# Mutating a nanobody against a helix-turn-helix protein

Our target was a helix-turn-helix domain-containing protein from Gammaproteobacteria, possibly just one domain of it: MNVRESSLIAYDTLKTADLGRQEKQVLAGVALLIRTGQHTDGWVSRRQIAQLTGLETSTVAARTNSLIAAHRLVESEELTPCPVTGRNVHKVGLPASGGRAAA

Our starting binder was this nanobody: QVQLQESGGGLVQPGGSLRLSCIASGRTDSILVLGWFRQVPGKERTFVSGIFWVNDFTYYVNSVKGRFTISRDRAKNTVYLQMNSLKPEDTAVYYCAALYDVSAGFYWGQGTQVTVSS

Here is the predicted structure of the unmutated complex.
């Protein structure tokens, strides 16, 4: 690890330090789902997050709402099938890189 | 702020076992997820398994589920990947990876080679 990388890691750590414990888990879950290919155009369902993180579905719902309000997640305009339940749902994604709605 | 050092790779026959270790040092209290990726030459690194730092919940890709086990030793600040029933398709460089910030991606160790060959 060089000095510049150490500074970037410290900066990133401070950015996530503002978040509650469960909010961090939800964000980590979204990033992991995207990185592992378990997404559609950057969109993931709340049920996928719950399965990956071990959090209760109601907890994921509340934390995603908080993160959307804080502009740390975006919610899709489209309803698309959840890969866990098969039901059409609004999905969530990370801002700017994977949170765009499909046209 | 975190330093990751993998060990435990090697050459084994199909059906064999290996145990990978990843020692984390530095500021480990801010880690969100610590886990393992693997990479074959010419391909992207792919996720294998991870452990959520706050609640120790574990996750595995389907291709290793039931064969690989991730665990944590809090006293040694070490994460392990126990790999059983190894197959030739498990041959890869295995990287320990830490997630601090969802937008920055993963922080990586140096990698350890695992080769499963007759």
């Amino acid at each position: 690890m060089n000095v510049r990388e150490s500074s970037l890691i410290a900066y990133d750590t401070l950015k996530t330090a503002d978040l509650g414990r469960q909010e961090k888990q939800v964000l980590a879950g979204v990033a992991l789902l995207i990185r592992t290919g378990q997404h559609t155009d950057g969109w993931v369902s709340r049920r996928q997050i719950a399965q990956l993180t071990g959090l209760e579905t109601s907890t994921v719902a509340a934390r995603t709402n908080s993160l959307i309000a804080a502009h740390r997640l975006v919610e899709s305009e489209e309803l698309t099938p959840c890969p866990v339940t098969g039901r059409n749902v609004h999905k969530v994604g990370l801002p700017a890189s994977g949170g765009r709605a499909a046209a | 702020q975190v330093q990751l050092q993998e060990s435990g790779g090697g050459l084994v026959q199909p059906g064999g076992s290996l145990r990978l270790s990843c020692i984390a040092s530095g500021r480990t209290d801010s880690i969100l997820v610590l886990g393992w990726f693997r990479q074959v030459p010419g391909k992207e690194r792919t996720f294998v398994s991870g452990i959520f730092w706050v609640n120790d919940f574990t996750y595995y890709v389907n291709s290793v589920k039931g064969r690989f086990t991730i665990s944590r030793d809090r006293a040694k600040n070490t994460v392990y990947l126990q790999m059983n029933s190894l197959k030739p398709e498990d041959t890869a460089v295995y990287y320990c990876a830490a997630l601090y910030d969802v937008s920055a991606g993963f922080y990586w160790g140096q990698g350890t080679q695992v080769t499963v060959s007759s």

The site centred on the target helix bearing R21, Q25, A28 and L32, along with nearby L52 and T53. The nanobody met it with all three CDR loops and some framework. Numbering runs sequentially along each chain, without an antibody scheme. Every structure and outcome here was computed, not measured. We compared each variant with the incumbent, the best design up to that point.

## Y59W+V102W

Y59W+V102W, in CDR2 and CDR3, was predicted to strongly disfavor binding. Binder Y59 had hydrogen-bonded to target Q38 and rested against L52, while binder V102 had sat among target L27, A31 and L94. The variant could not be placed reliably. Tryptophan may have been too bulky, though we could not say at which position.

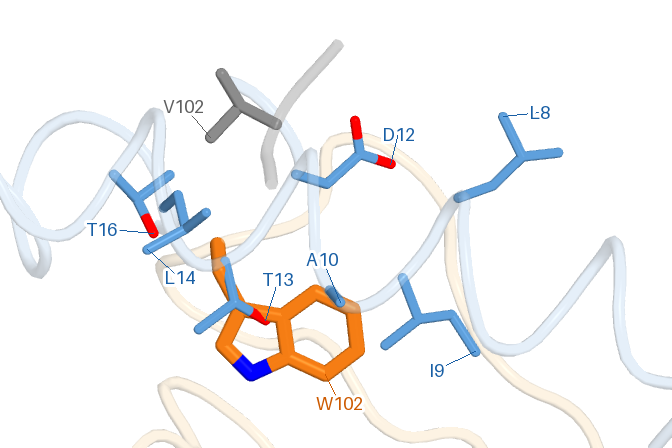
V102W is overlaid on the earlier pose near target D12, T13 and T16, with the old side chain gray, the new one orange and target residues blue. Each close-up shows one of several predicted models, with close polar atoms joined by dashes; the description keeps to bonds found in a majority of the models.

## F57V+Y59H

Our calculations indicated that F57V+Y59H was roughly neutral toward complex formation. In CDR2, F57 had covered target L52, T53 and G54, whereas valine reached only T53. Histidine stayed against target L52 and exchanged the hydrogen bond to Q38 for one to the L52 backbone. This edge seemed to tolerate smaller residues, and the incumbent stayed.

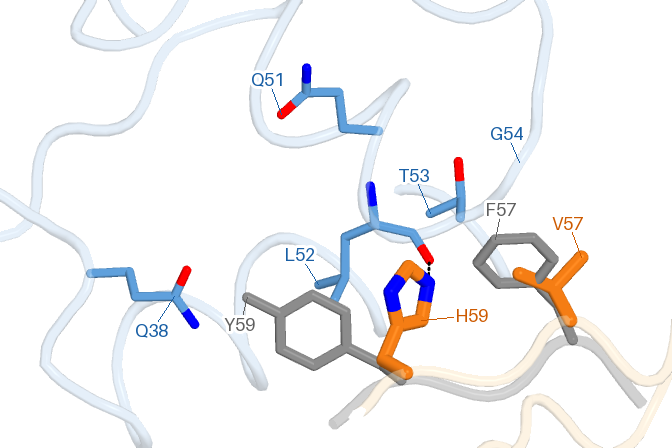
F57V+Y59H is shown with target Q38, L52, T53 and G54.

## L32I

With L32I, predicted binding went down. The CDR1 leucine had touched target K24 and A28, but isoleucine kept only A28, and the binder moved. An awkward pairing of two acids, binder D101 and target D12, disappeared without rescuing the variant. Isoleucine branches closer to the backbone, so it probably fitted the helix less well.

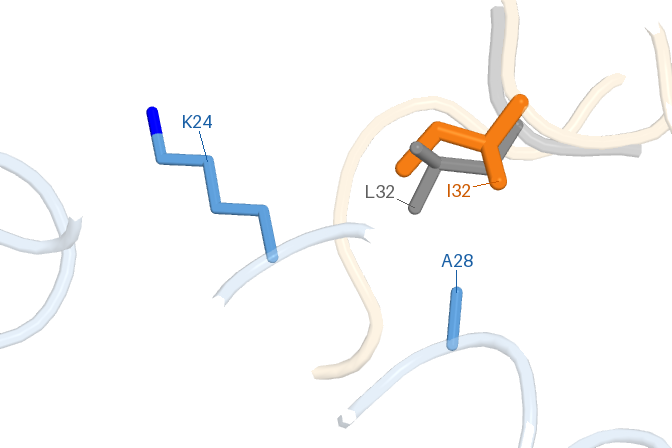
L32I is shown beside target K24 and A28, with the old binder overlaid on the new pose.

## V33A+Y100P

Judged against the incumbent, V33A+Y100P had a looser predicted hold, and no dependable pose emerged. Binder V33 in CDR1 had only grazed target A28, as Y100 in CDR3 had grazed target T13 and T16. Such light contacts explained little. Proline may have distorted its loop, or alanine removed internal support.

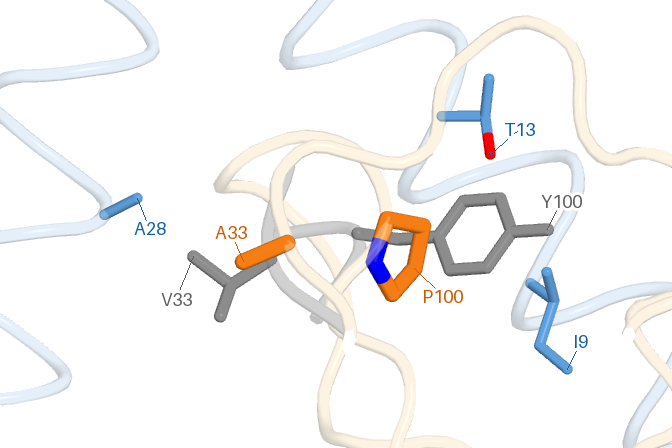
V33A+Y100P is overlaid on the earlier pose near target I9, T13 and A28.

## F57M+D101T

F57M+D101T was predicted to disfavor binding. As the binder repositioned, methionine left the target's L52, T53 and G54 for Q25. Threonine removed the repulsion with target D12, but gave up contact with T16 and only brushed D12 and R35. Relieving that repulsion apparently did not offset what the pair lost.

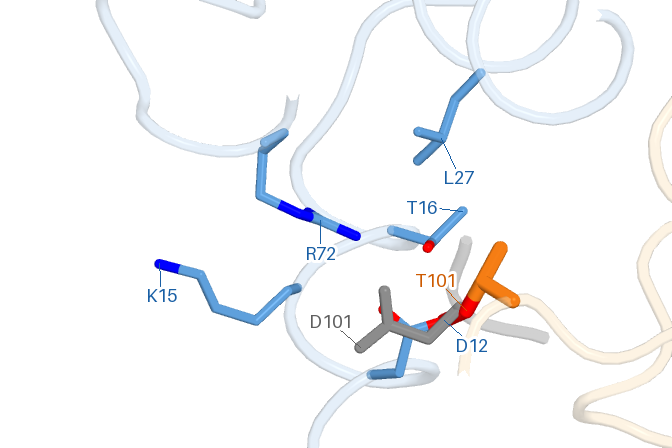
D101T is shown with target D12, T16 and R72.

## S103D+F106W

Our calculations indicated that S103D+F106W, both in CDR3, strongly favored complex formation. F106 had leaned on target R35, and the larger tryptophan spanned both R35 and L32. S103 had lacked a consistent partner, while aspartate came just within reach of target R72.

The binder resettled. Its L32 gained target L27, its A104 met target L94, and its D101 formed a backbone hydrogen bond with target R72, although its F52 and F57 both lost target T53. A broader ring and an acid near an arginine could each have helped, and neither was tested alone. This variant became the incumbent.

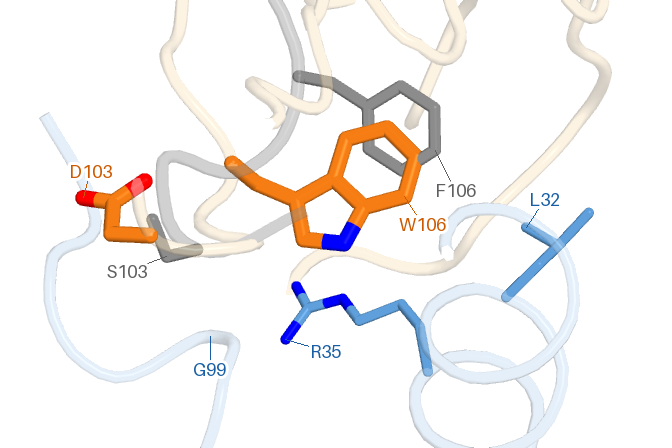
S103D+F106W is shown with target L32, R35 and G99.

## F52H+G105K

With F52H+G105K, predicted binding fell sharply, and the binder adopted another pose. F52 in CDR2 had covered target A28, L32 and L52, whereas histidine scarcely reached A28. Binder position 105 had no lasting partner as glycine or lysine. A polar ring probably suited this hydrophobic patch poorly, though losing a flexible glycine may also have mattered.

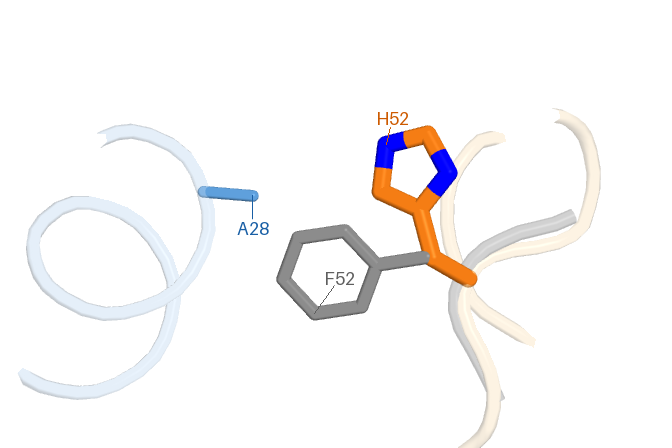
F52H is shown beside target A28, with the old binder overlaid on the new pose.

## F52I+L99F

The modelled hold of F52I+L99F was neither firmer nor looser than the incumbent's. Isoleucine kept target A28 and L32 but lost L52. In CDR3, L99 had touched target A28 and A31, and phenylalanine instead bridged A31 and L94. Elsewhere, binder V33 gained target A28 and binder F47 gained R35, while the binder's L32, A104 and W106 each lost a partner. The exchanges seemed to cancel, and neither mutation was kept.

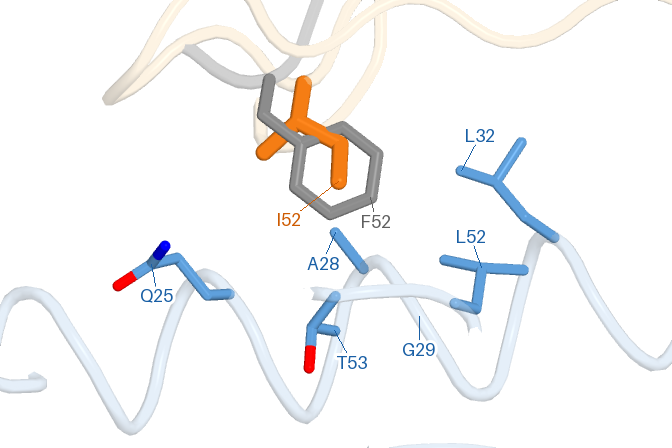
F52I is shown with target A28, L32 and L52.

## D101R

D101R, in CDR3, was predicted to strongly disfavor binding. The aspartate had shared a backbone hydrogen bond with target R72, and with arginine the complex could not be modelled with confidence. A long, positive side chain may have been repelled by R72 or simply lacked room.

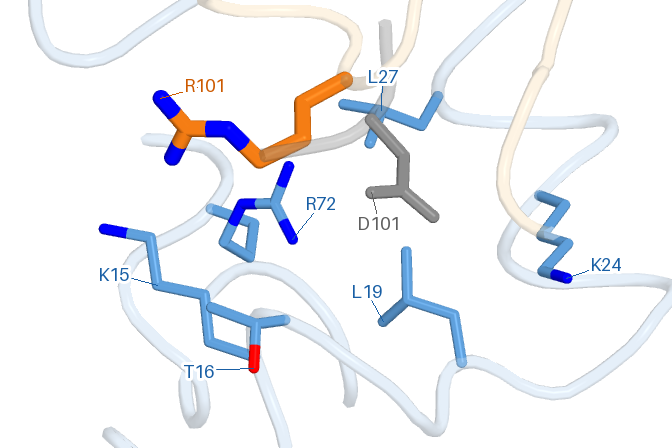
D101R is overlaid on the earlier pose near target K15, K24 and R72.

## F57Y+V102A

Our calculations indicated that F57Y+V102A disfavored complex formation. Tyrosine touched target T53 where F57 had touched L52. Alanine met target L27 but lacked the backbone hydrogen bond that V102 had made with R72. In the adjusted pose, binder N55 bonded to target Q25, while binder A104 left target L94. A loosened CDR3 was one plausible explanation.

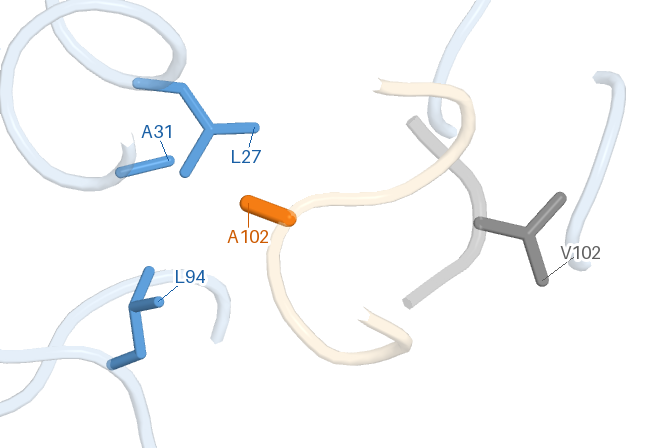
V102A is shown with target L27, A31 and L94, with the old binder overlaid on the new pose.

## L99F

With L99F alone, predicted binding dropped steeply. The ring kept leucine's partners, target A28 and A31, and added L27, but did not reach L94 as it had alongside F52I. The binder moved, its F57 gaining target T53 while its F52 lost A28 and its A104 lost L94. In this setting, the ring appeared to fit at its neighbours' expense.

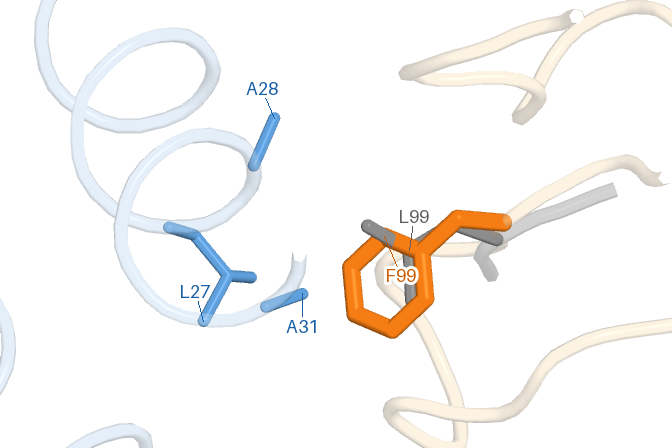
L99F is shown with target L27, A28 and A31.

## V54A+F57W

Against the incumbent, V54A+F57W had a looser predicted hold. V54 in CDR2 had lain against target R21 and Q25, and alanine only skimmed R21. Tryptophan traded target L52 for T53 and G54 as the pose changed. Added bulk at the edge seemingly could not replace the valine's packing, although the two effects were not separated.

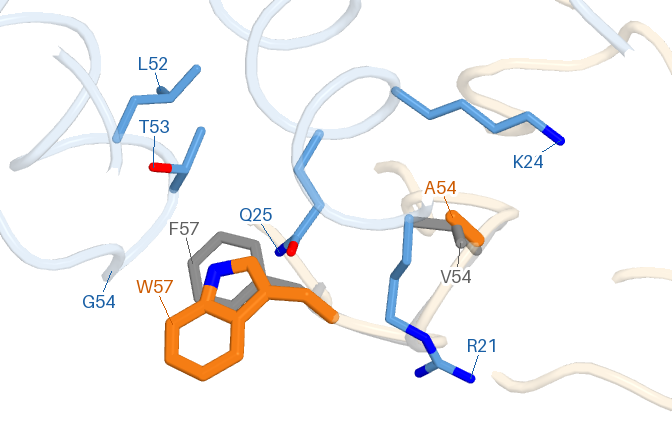
V54A+F57W is shown with target R21, Q25, T53 and G54.

## L32E+Y59R

L32E+Y59R was predicted to strongly disfavor binding. Glutamate kept target K24 and A28 but lost L27. Arginine stayed on target L52, lost target L32, and exchanged the bond to Q38 for one to the Q51 backbone. The displaced binder picked up some contacts, but its D101 lost target R72 and its A104 lost L94. Putting charges on largely hydrophobic surfaces may have been the cost.

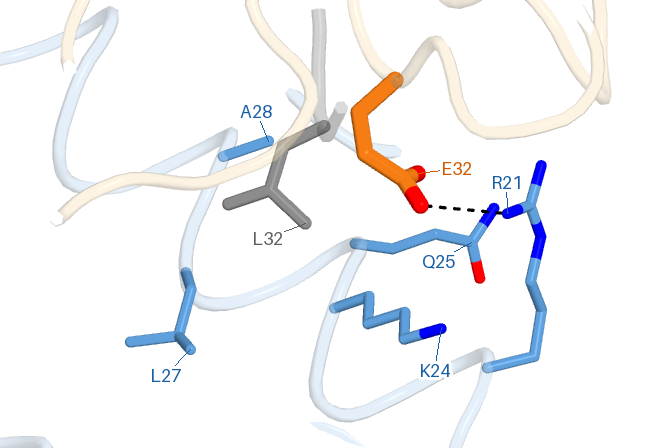
L32E is shown with target K24, L27 and A28.

## N55D+F57R

Our calculations indicated that N55D+F57R, both in CDR2, favored complex formation. N55 had made only glancing contact with target R21 and Q25, while aspartate settled against Q25 and hydrogen-bonded to it. Where F57 had rested on target L52, arginine lay along T53 and bonded to its backbone. The pose adjusted, and framework R45 gained a backbone hydrogen bond with target R35.

Valine, tyrosine and tryptophan at binder position 57 had also reached target T53, so the hydrogen bonds seemed the likelier benefit. The credit belonged to the pair, which joined S103D+F106W in the new incumbent.

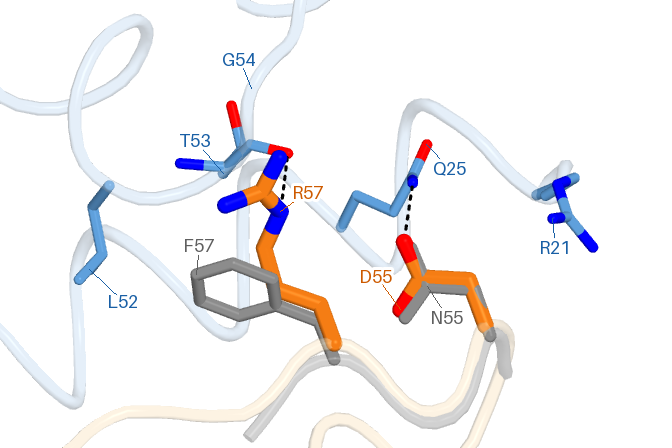
N55D+F57R is shown with target R21, Q25 and T53.

## Y59V

With Y59V, predicted binding stayed about level. Valine kept target L52 but could not hydrogen-bond to Q38. Meanwhile binder F52 reached target T53, binder R57 bonded to the target's Q51 backbone, and binder V102 touched target L27. The Q38 bond again looked replaceable, but the incumbent stayed.

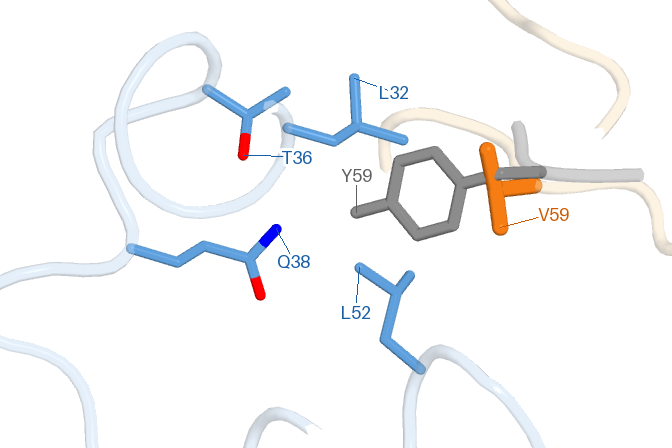
Y59V is shown with target Q38 and L52.

## F52Y

Beside the incumbent, F52Y had a far looser predicted hold. Phenylalanine had covered target A28, G29, L32 and L52. Tyrosine kept A28 and L32, added Q25 and hydrogen-bonded to the G29 backbone, but lost L52. Isoleucine had also lost L52 without such a penalty, albeit alongside L99F, so the cost more likely came from burying a hydroxyl against the helix.

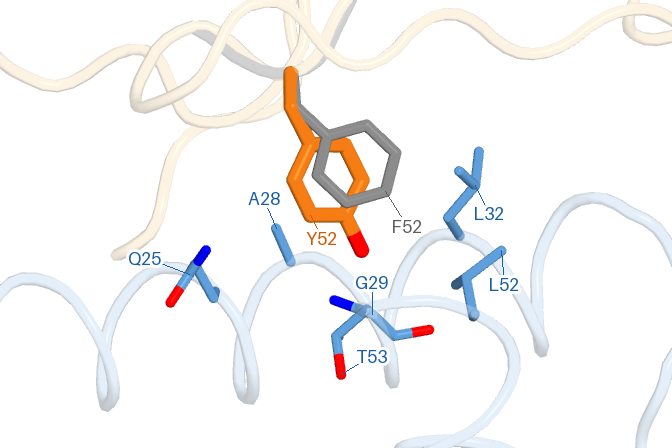
F52Y is shown with target A28, G29, L32 and L52, with the old binder overlaid on the new pose.

## L99F with D55 and R57 present

L99F, on this incumbent, was predicted to favor binding. Leucine had touched only target A31, and phenylalanine bridged A31 and L94. As the binder resettled, its V33 gained target A28, its W106 gained A31, and its Y59 bonded to the L52 backbone instead of Q38. Binder F52 lost target L52, and binder R45 lost its bond to R35.

The same mutation had been strongly unfavorable before N55D+F57R. Those CDR2 changes may have positioned the binder so that the ring could reach target L94. This variant became the incumbent.

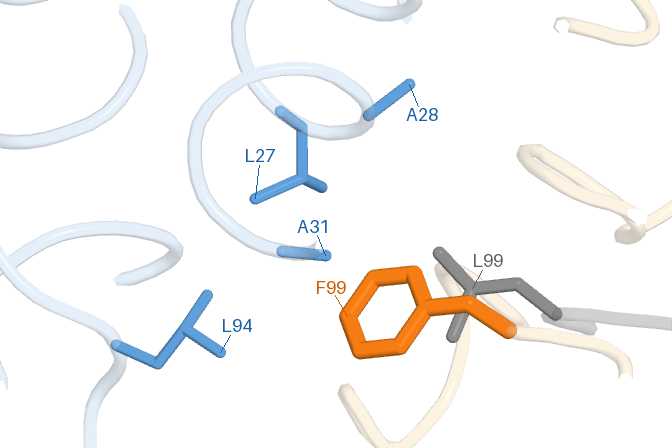
L99F is shown with target L27, A28, A31 and L94.

## The resulting design and the target's preferences

The best design carried N55D, F57R, L99F, S103D and F106W: QVQLQESGGGLVQPGGSLRLSCIASGRTDSILVLGWFRQVPGKERTFVSGIFWVDDRTYYVNSVKGRFTISRDRAKNTVYLQMNSLKPEDTAVYYCAAFYDVDAGWYWGQGTQVTVSS

Its interface was modelled with confidence, and its predicted binding was far better than at the start.

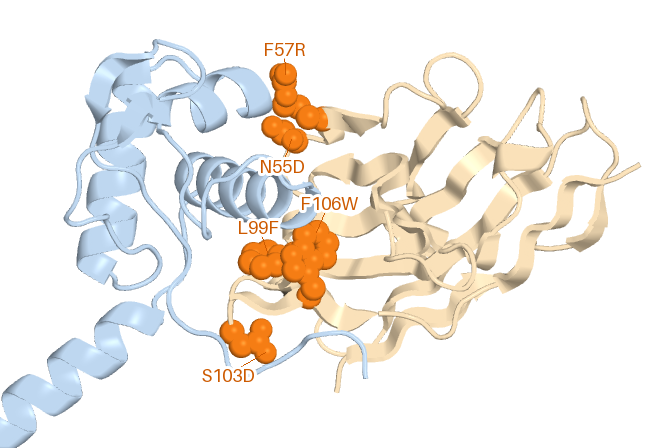
The whole final complex shows the target in pale blue and the binder in pale orange, with side chains that differ from the start as orange spheres.

The predictions favored a hydrophobic centre on the target helix: binder L32 against target K24, L27 and A28, binder F52 against A28, G29 and L32, and binder V54 beside R21 and Q25. They also favored W106, introduced with D103, across target A31, L32 and R35, backed by framework aromatics. Binder F99 helped only once CDR2 had changed, and it then bridged target A31 and L94.

Around that centre, they favored polar partners: binder D55 for target Q25, binder R57 for the L52 and T53 backbone, and binder D101, which ended in a salt bridge with target R72. Binder position 59 was more forgiving, accepting valine and, in a pair, histidine.

They argued against polar rings at binder position 52, isoleucine at 32 and arginine at 101. Paired mutations also cast doubt on a charge at 32, proline at 100, alanine at 54, and either tryptophan or alanine at 102. An extra contact or hydrogen bond was not enough on its own, and seemed to help only when the surrounding interface could accommodate it.